Biochemist: An arginine stands out at this site, sitting in a target loop with acidic and hydrophobic binder side chains gathered around it. The target is a thioesterase domain-containing protein from Ferrovibrio, and its partner is an 84-residue minibinder.

The target sequence is: MTQRRTPSSPVPAGFITLPPVSKFFATLGRVYVRDEGGTAPPVYGLHVRPKHANRHGTGHGGFLATLADTFMAAFIRHQQPVVETMWTTQLTMDYRRPVPMGAWLECHLTDLQVEGDILTVQCELRVGALVTNRAGASFKIATRRDR

The starting binder is: MERISLLEWVDILMADPDEDLEELLADLERMLRIKENPGSSGGLGRVYRGITIPEIEEAIRRVRREIARERAAERRRSRRRRRR

Predicted structure:
């Protein structure tokens, strides 16, 4: 039996689709980005879909950690364009509220610190005004100028 | 870092039963407009820097073909049910 595809709610104004940088990134689904103007960091977003669910029908904790890591790396690429390579050395997740199925989930940068070849990033995942997660990560980086 | 092409990405999305193909098509058409008019999205147009217009047009053709295939299959199932 051919199953009809699930329609999604409209993507909020200002968001454009963000092509994945890797095959792993692509497995997250269609990710979006909104420009905030000036020097402000962008906002990332996506719809939480059935493939992202735990057995209780809310966003899987591992999926949410994957999003946070991926978006924190994307913030670095946007905010620090001299960075050529990076890898996650530490990831911390705080799960505050479940993320409902079908939600429009946004990721907002809350801190970015540079100390030599280590970048420390913090962000929040939000559904509307509610913070569902807080996350932090450290990344080891290399730049062209490190030669 | 190994990048994924637009066409590889679209093929992955079309294989996903949770994906809204009409919304994907609209997103690709918006991407095409951005490539044709780079000032229309502020500074974010640079995210499409490595993607070419012919590549976007091919992606659109693939998604339209998949939509048409799914609609044709649904029409065949509906006609068989009505004959009962």

Structural biologist: That is target Arg30. Every structure and binding effect here, however plausible, is computed rather than measured.

Biochemist: How does Leu21→Tyr + Leu24→Lys + Glu66→Asp in the binder change affinity?

Structural biologist: It probably lowers it, so the starting design remains the parent, our best so far. In helix 2, binder Leu21 rests against target Arg5 and binder Leu24 against target Arg30; their replacements largely lose those contacts. Lysine beside arginine may be repelled, but no swap is isolated.

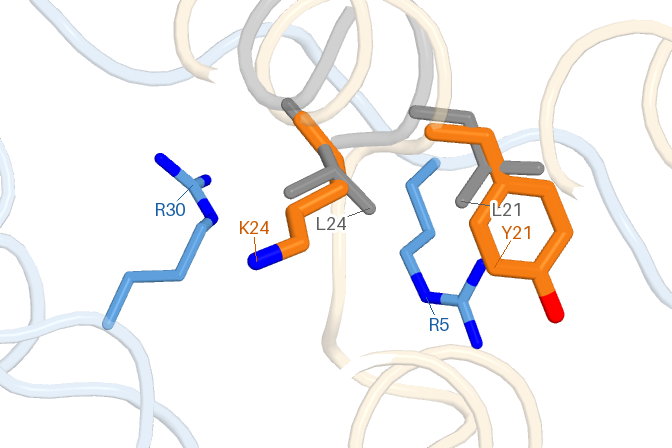
Leu24→Lys + Leu21→Tyr near target Arg5 and Arg30, with old side chains gray, new ones orange and target residues blue. Here and below, any dashes link polar atoms that lie close in one sampled model; the text follows the consensus of the predictions, so the two can differ.

Biochemist: Can I order Ile4→Leu + Glu19→Arg + Arg77→Lys without worrying about losing binding?

Structural biologist: No, predicted binding drops. Binder Leu4 keeps isoleucine's contacts with target Pro20, Ser22 and Lys23, and binder Arg77 has little to lose. Suspicion falls on binder loop position 19, where a positive charge replaces a salt-bridge partner of target Arg30.

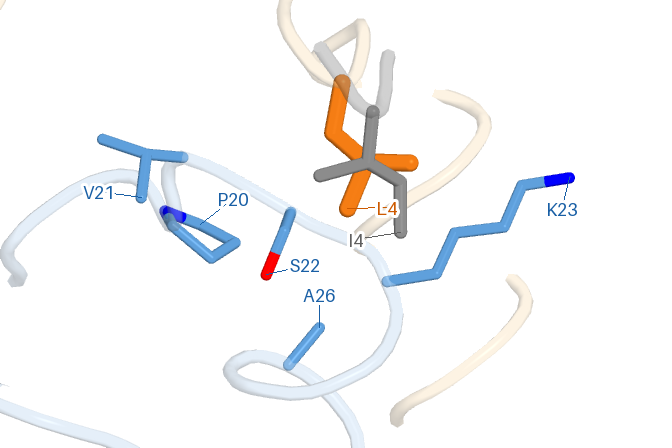
Ile4→Leu beside target Pro20, Ser22 and Lys23.

Biochemist: Help me understand how Glu19→Thr + Asp20→Pro + Glu70→Asp + Arg76→Ser affects recognition.

Structural biologist: Predicted recognition looks essentially the same, so the parent stays. Binder positions 19 and 70 lose their salt bridges to target Arg30 and Arg5, while the new proline leans on target Arg49. Either those bridges are dispensable or other changes compensate.

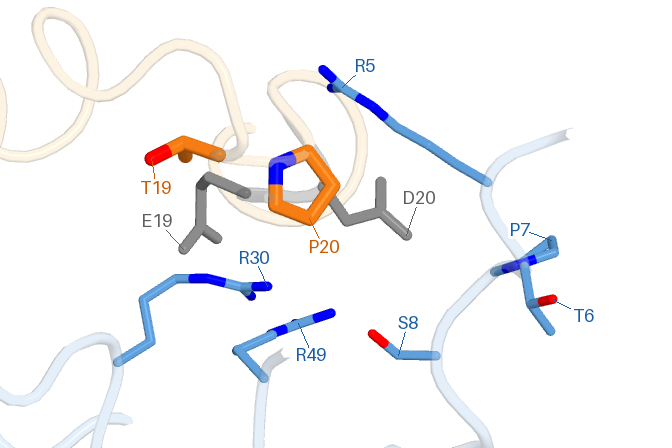
Asp20→Pro + Glu19→Thr near target Ser8, Arg30 and Arg49.

Biochemist: True or false: Asp18→Glu + Leu44→Lys strengthens binding.

Structural biologist: True, predicted binding improves, and both swaps enter the parent. The longer loop glutamate keeps its hydrogen bond to the backbone of target Lys51 and now also lies against that residue. In helix 3, binder Lys44 retains target Ile16 but loses leucine's contacts with target Val33 through Asp35. The glutamate's reach may help, though either swap could be responsible.

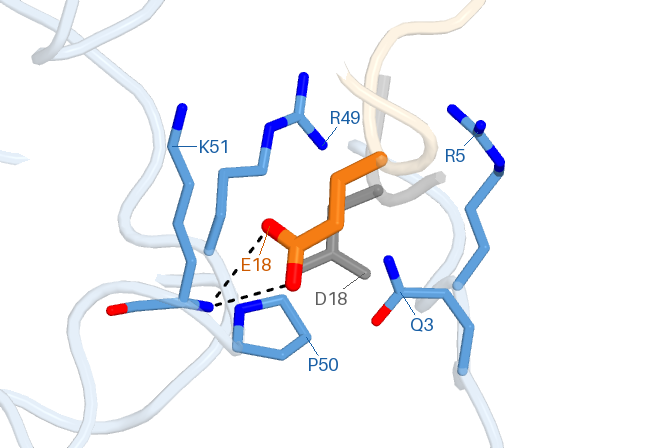
Asp18→Glu beside target Arg49, Pro50 and Lys51.

Biochemist: True or false: Arg3→Val + Glu8→Gln + Ile34→Val + Tyr48→Leu would outperform the parent.

Structural biologist: False, it is predicted to fall far short. Binder Tyr48, in helix 3, covers target Ile16, Thr17 and Pro19 and hydrogen-bonds to the threonine's backbone. Leucine loses the threonine altogether. That seems the likeliest cost, since binder Val34 still meets target Ile16, and binder Arg3 and Glu8 only graze the target.

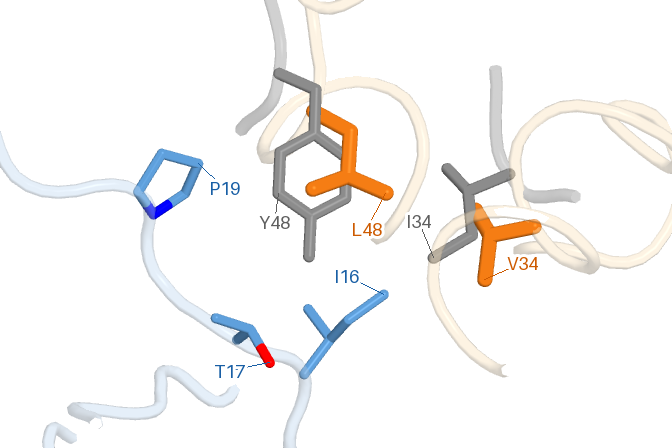
Tyr48→Leu + Ile34→Val against target Ile16, Thr17 and Pro19.

Biochemist: How does Glu2→Ser + Arg3→Asp + Asp20→Asn + Val47→Arg change affinity?

Structural biologist: It is predicted to rise, making this the new parent. Binder Ser2 and Asp3 hydrogen-bond to the backbone of target Pro20 and Val21, respectively. In helix 3, binder Arg47 keeps valine's contacts with target Ile16 and Val33 and adds a salt bridge to target Asp35. The binder also shifts on the target, so credit is hard to assign.

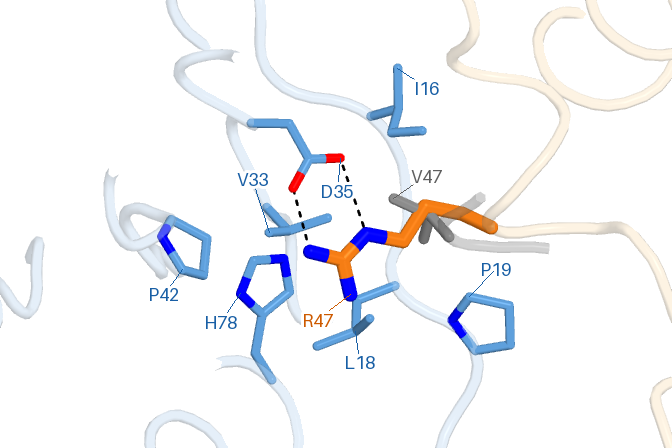
Val47→Arg near target Ile16, Val33 and Asp35.

Biochemist: Can I order Glu18→Asp + Arg47→Val without losing binding?

Structural biologist: Yes, binding is expected to hold steady, though the parent stays. These reversions remove binder Glu18's hydrogen bonds and Arg47's salt bridge, but binder Arg46 takes over pairing with target Asp35. Neither longer side chain appears essential here.

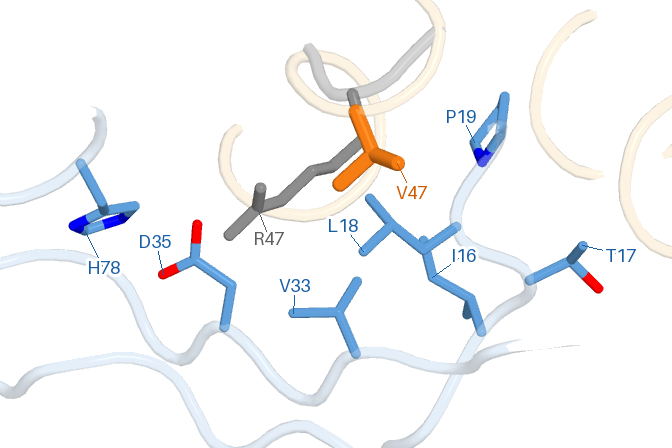
Arg47→Val near target Ile16, Val33 and Asp35.

Biochemist: I wonder what Arg47→Val + Glu74→Asp does to recognition.

Structural biologist: It looks unchanged in the prediction, and neither swap is kept. Valine nestles against target Ile16, Leu18 and Val33, while binder position 74 has no lasting contact either way. Hydrophobic contact may be enough at binder position 47.

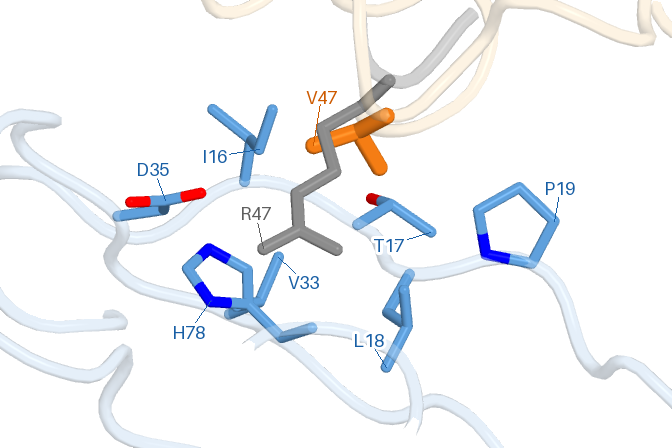
Arg47→Val beside target Ile16, Leu18 and Val33.

Biochemist: True or false: Glu18→Asn + Arg47→Tyr + Ile51→Phe strengthens binding.

Structural biologist: False; predicted binding is essentially unchanged, so the parent stands. Binder Tyr47 covers the same hydrophobic patch and hydrogen-bonds to target Asp35, and binder Phe51 meets target Pro19 as isoleucine does. Binder Asn18 lets go of target Arg49 through Lys51, with no evident net cost.

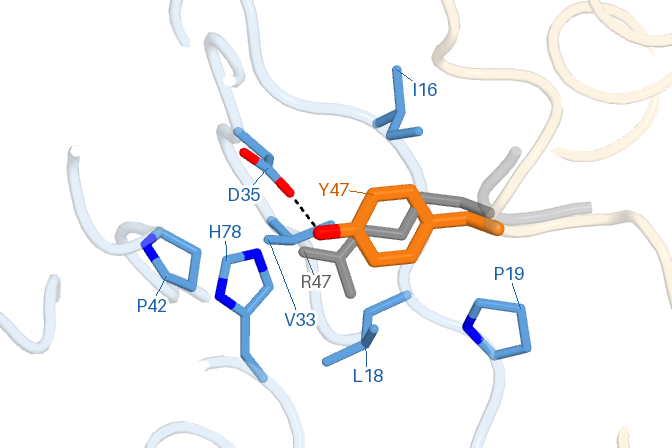
Arg47→Tyr among target Ile16, Leu18, Val33 and Asp35.

Biochemist: True or false: Trp9→Gln + Arg30→Gln + Glu66→Ala, all in the binder, would outperform the parent.

Structural biologist: True, it is predicted to, and it becomes the parent. In helix 1, binder Gln9 keeps target Pro20 but gives up tryptophan's contacts with target Thr17 and Ala26. Meanwhile binder Leu6 reaches target Pro20, and binder Ile12 reaches target Lys23 and Ala26. Removing the bulky ring may let the helix settle, although the other swaps, with little direct contact, could contribute.

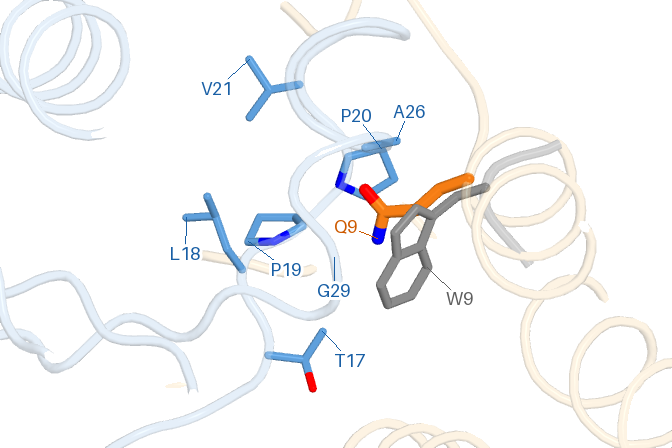
Trp9→Gln near target Thr17, Pro20 and Ala26.

Biochemist: How does Asn20→Leu + Lys44→Arg change affinity?

Structural biologist: It is expected to fall. Binder Asn20 hydrogen-bonds to the backbone of target Thr6, which a leucine side chain cannot do, although it touches target Arg5 and Pro7. Nearby, binder Asp16 and Glu18 lose bonds to target Arg49. Binder position 44 still meets target Ile16, so I suspect a disturbed loop.

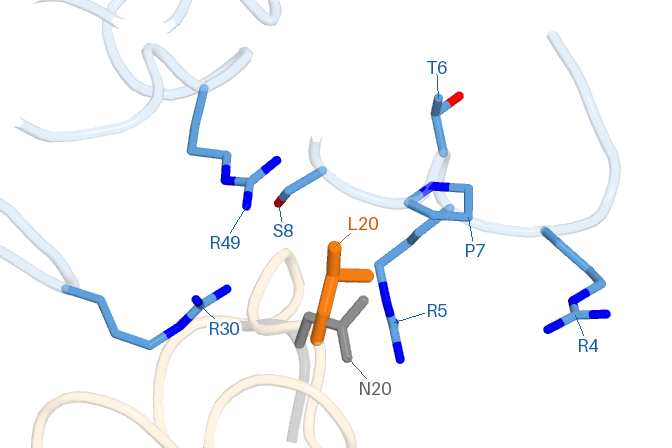
Asn20→Leu beside target Arg5, Thr6 and Pro7.

Biochemist: Can I order Gln9→Phe + Leu13→Asp + Asp16→Glu + Glu70→Asp without losing binding?

Structural biologist: No, predicted binding drops sharply. Binder Leu13, in helix 1, lies over target Gly29 and Arg30; aspartate pairs with the arginine but leaves the glycine. Binder position 16 loses salt bridges to target Arg49 and Lys51, position 70 loses its bridge to target Arg4, and phenylalanine restores bulk at position 9. Several costs may add up.

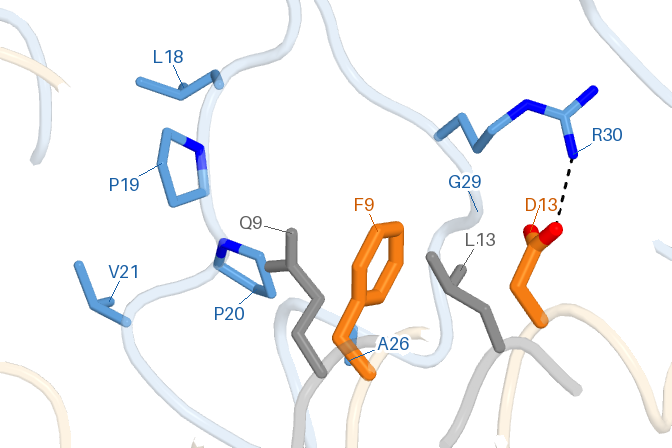
Gln9→Phe + Leu13→Asp near target Pro20, Ala26, Gly29 and Arg30.

Biochemist: Help me understand the effect of Leu13→Glu + Lys44→Leu on recognition.

Structural biologist: Predicted recognition suffers. Binder Leu44 still meets target Ile16, but binder Glu13 loses target Gly29 and touches target Arg30 without a salt bridge. This spot seems to prefer a hydrophobic side chain despite the neighbouring positive charge.

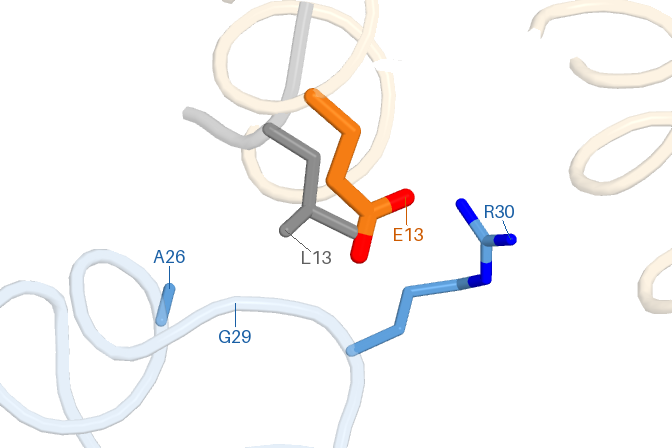
Leu13→Glu beside target Ala26, Gly29 and Arg30.

Biochemist: True or false: Leu13→Ala + Glu18→Ala + Leu21→Tyr strengthens binding.

Structural biologist: False; computed binding gets much weaker. Binder Ala13 no longer reaches target Gly29 or Arg30, binder Ala18 loses the hydrogen bonds to target Arg49 and Lys51, and binder Tyr21 trades target Arg4 for Arg5. This round again points to binder Leu13 without isolating it.

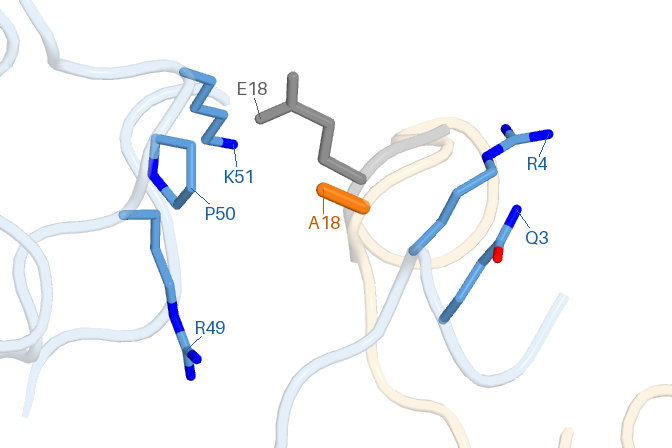
Glu18→Ala near target Arg49, Pro50 and Lys51.

Biochemist: True or false: Leu21→Ile + Ile51→Tyr would outperform the parent.

Structural biologist: False, it is expected to underperform. The loop tyrosine gains contact with target Pro19, but binder Ile21 only brushes target Arg4, and binder Ser2 and Asp3 lose their hydrogen bonds to the target backbone. The added ring apparently does not repay those losses.

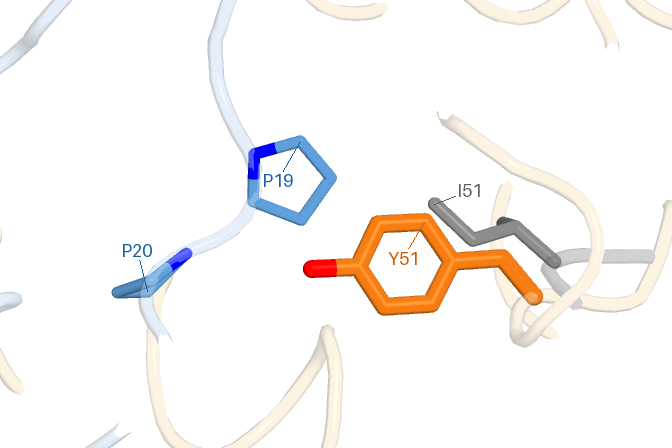
Ile51→Tyr beside target Pro19 and Pro20.

Biochemist: How does Asp3→Tyr + Glu19→Pro change affinity?

Structural biologist: It is predicted to fall steeply. Binder Tyr3 loses the backbone pairing with target Val21. Binder Pro19 makes a backbone hydrogen bond to target Arg30 but forfeits salt bridges to target Arg30 and Arg49, and neighbouring binder Glu18 releases target Lys51. Proline's rigidity may distort the loop, though either swap could dominate.

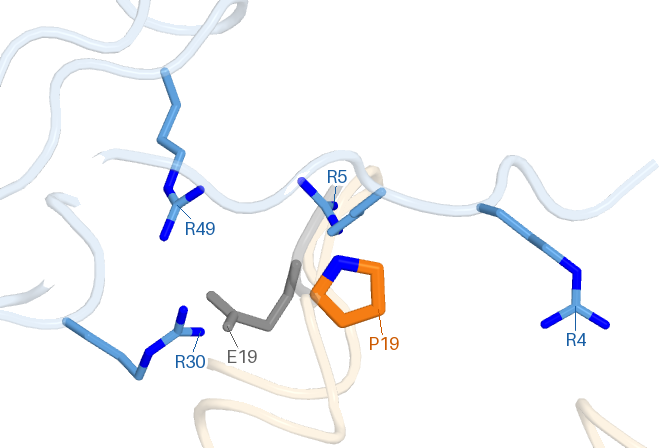
Glu19→Pro near target Arg30 and Arg49.

Biochemist: Can I order Leu21→Glu + Arg47→Glu + Glu74→Tyr without losing binding?

Structural biologist: No, a large drop is predicted. Binder position 21 loses target Arg4, and binder positions 47 and 74 lose the parent's salt bridges to target Asp35 and Arg5. Since valine is tolerated at 47, any harm there more plausibly comes from placing an acid by a hydrophobic patch and an aspartate.

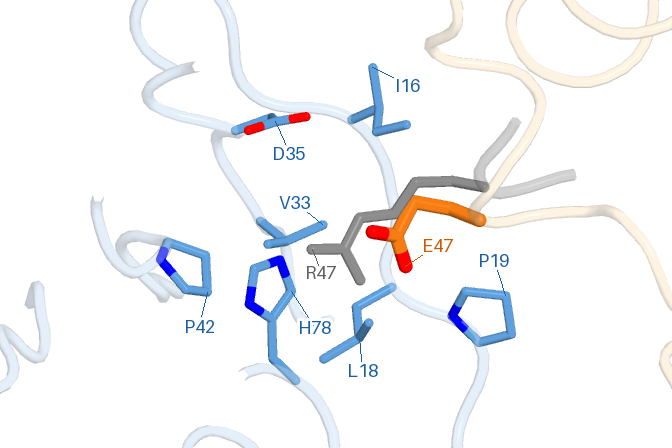
Arg47→Glu near target Ile16, Val33 and Asp35.

Biochemist: I wonder how Glu18→Asp + Glu19→Thr + Asn20→Pro affects recognition.

Structural biologist: Modelled recognition is about the same, and the parent stays. Binder Asp18 holds target Arg49 and Lys51, and binder Pro20 rests on that arginine. Binder Thr19 again gives up salt bridging at no net cost, suggesting that charge there is optional, at least with proline following.

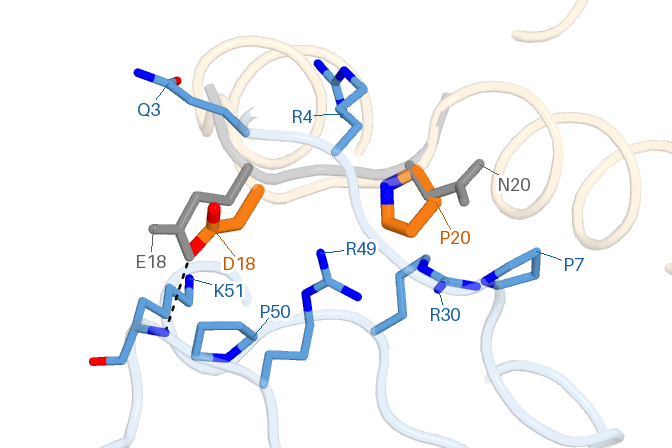
Glu18→Asp + Asn20→Pro near target Arg49 and Lys51.

Biochemist: True or false: Glu18→Asn + Glu23→Lys + Arg47→His strengthens binding.

Structural biologist: False; predicted binding is far weaker. Binder Glu23, in helix 2, pairs with target Arg30 and hydrogen-bonds to target Ser8. Lysine instead meets target Val11, Phe15 and Tyr32 as the whole binder shifts. Binder His47 still reaches target Val33 and Asp35, and binder Asn18 is tolerated in an earlier round, so the charge reversal is my main suspect.

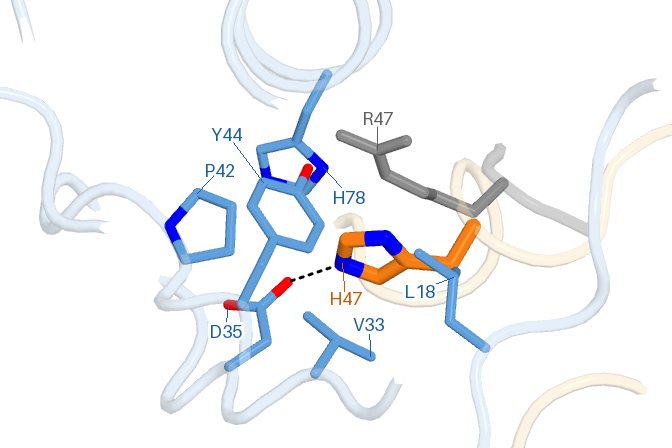
Arg47→His near target Val33, Asp35 and His78, with the old binder laid onto the new pose.

Biochemist: Which design comes out best?

Structural biologist: The parent from round ten, predicted to bind far better than the start, with a confidently modelled interface. It carries Glu2→Ser + Arg3→Asp + Trp9→Gln + Asp18→Glu + Asp20→Asn + Arg30→Gln + Leu44→Lys + Val47→Arg + Glu66→Ala.

Its sequence is: MSDISLLEQVDILMADPEENLEELLADLEQMLRIKENPGSSGGKGRRYRGITIPEIEEAIRRVRRAIARERAAERRRSRRRRRR

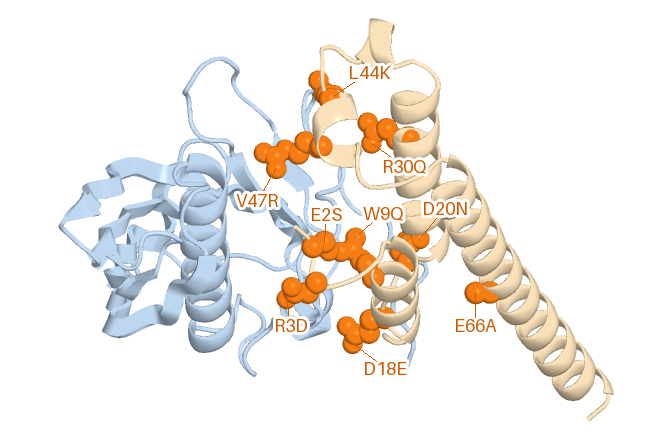
The final complex, with the target pale blue, the binder pale orange and side chains that differ from the start as orange spheres.

Biochemist: So what does this target want from a binder?

Structural biologist: The swaps come in groups, so individual preferences are inferences. Around target Arg30, the predictions favor both acids and hydrophobic cover: binder Glu23 and Asp27 alongside Leu13 and Leu24. They also favor binder Asp16 facing target Arg49 and Lys51, and binder Leu21 against the target's N-terminal arginines.

Along target Ile16 to Lys23, they favor binder Tyr48, with its ring and hydrogen bond, supported by hydrophobic Ile4, Leu6, Ile12 and Ile34. Small polar residues appear to suit binder positions 2 and 3, and glutamine rather than an aromatic suits 9. Binder position 47 accepts arginine, valine or tyrosine, and 18 accepts glutamate, aspartate or asparagine.

On the binder, the predictions argue against an acid or alanine at 13, positive charge at 19, 23 or 24, proline at 19, an acid at 47, and replacing Leu21 or Tyr48.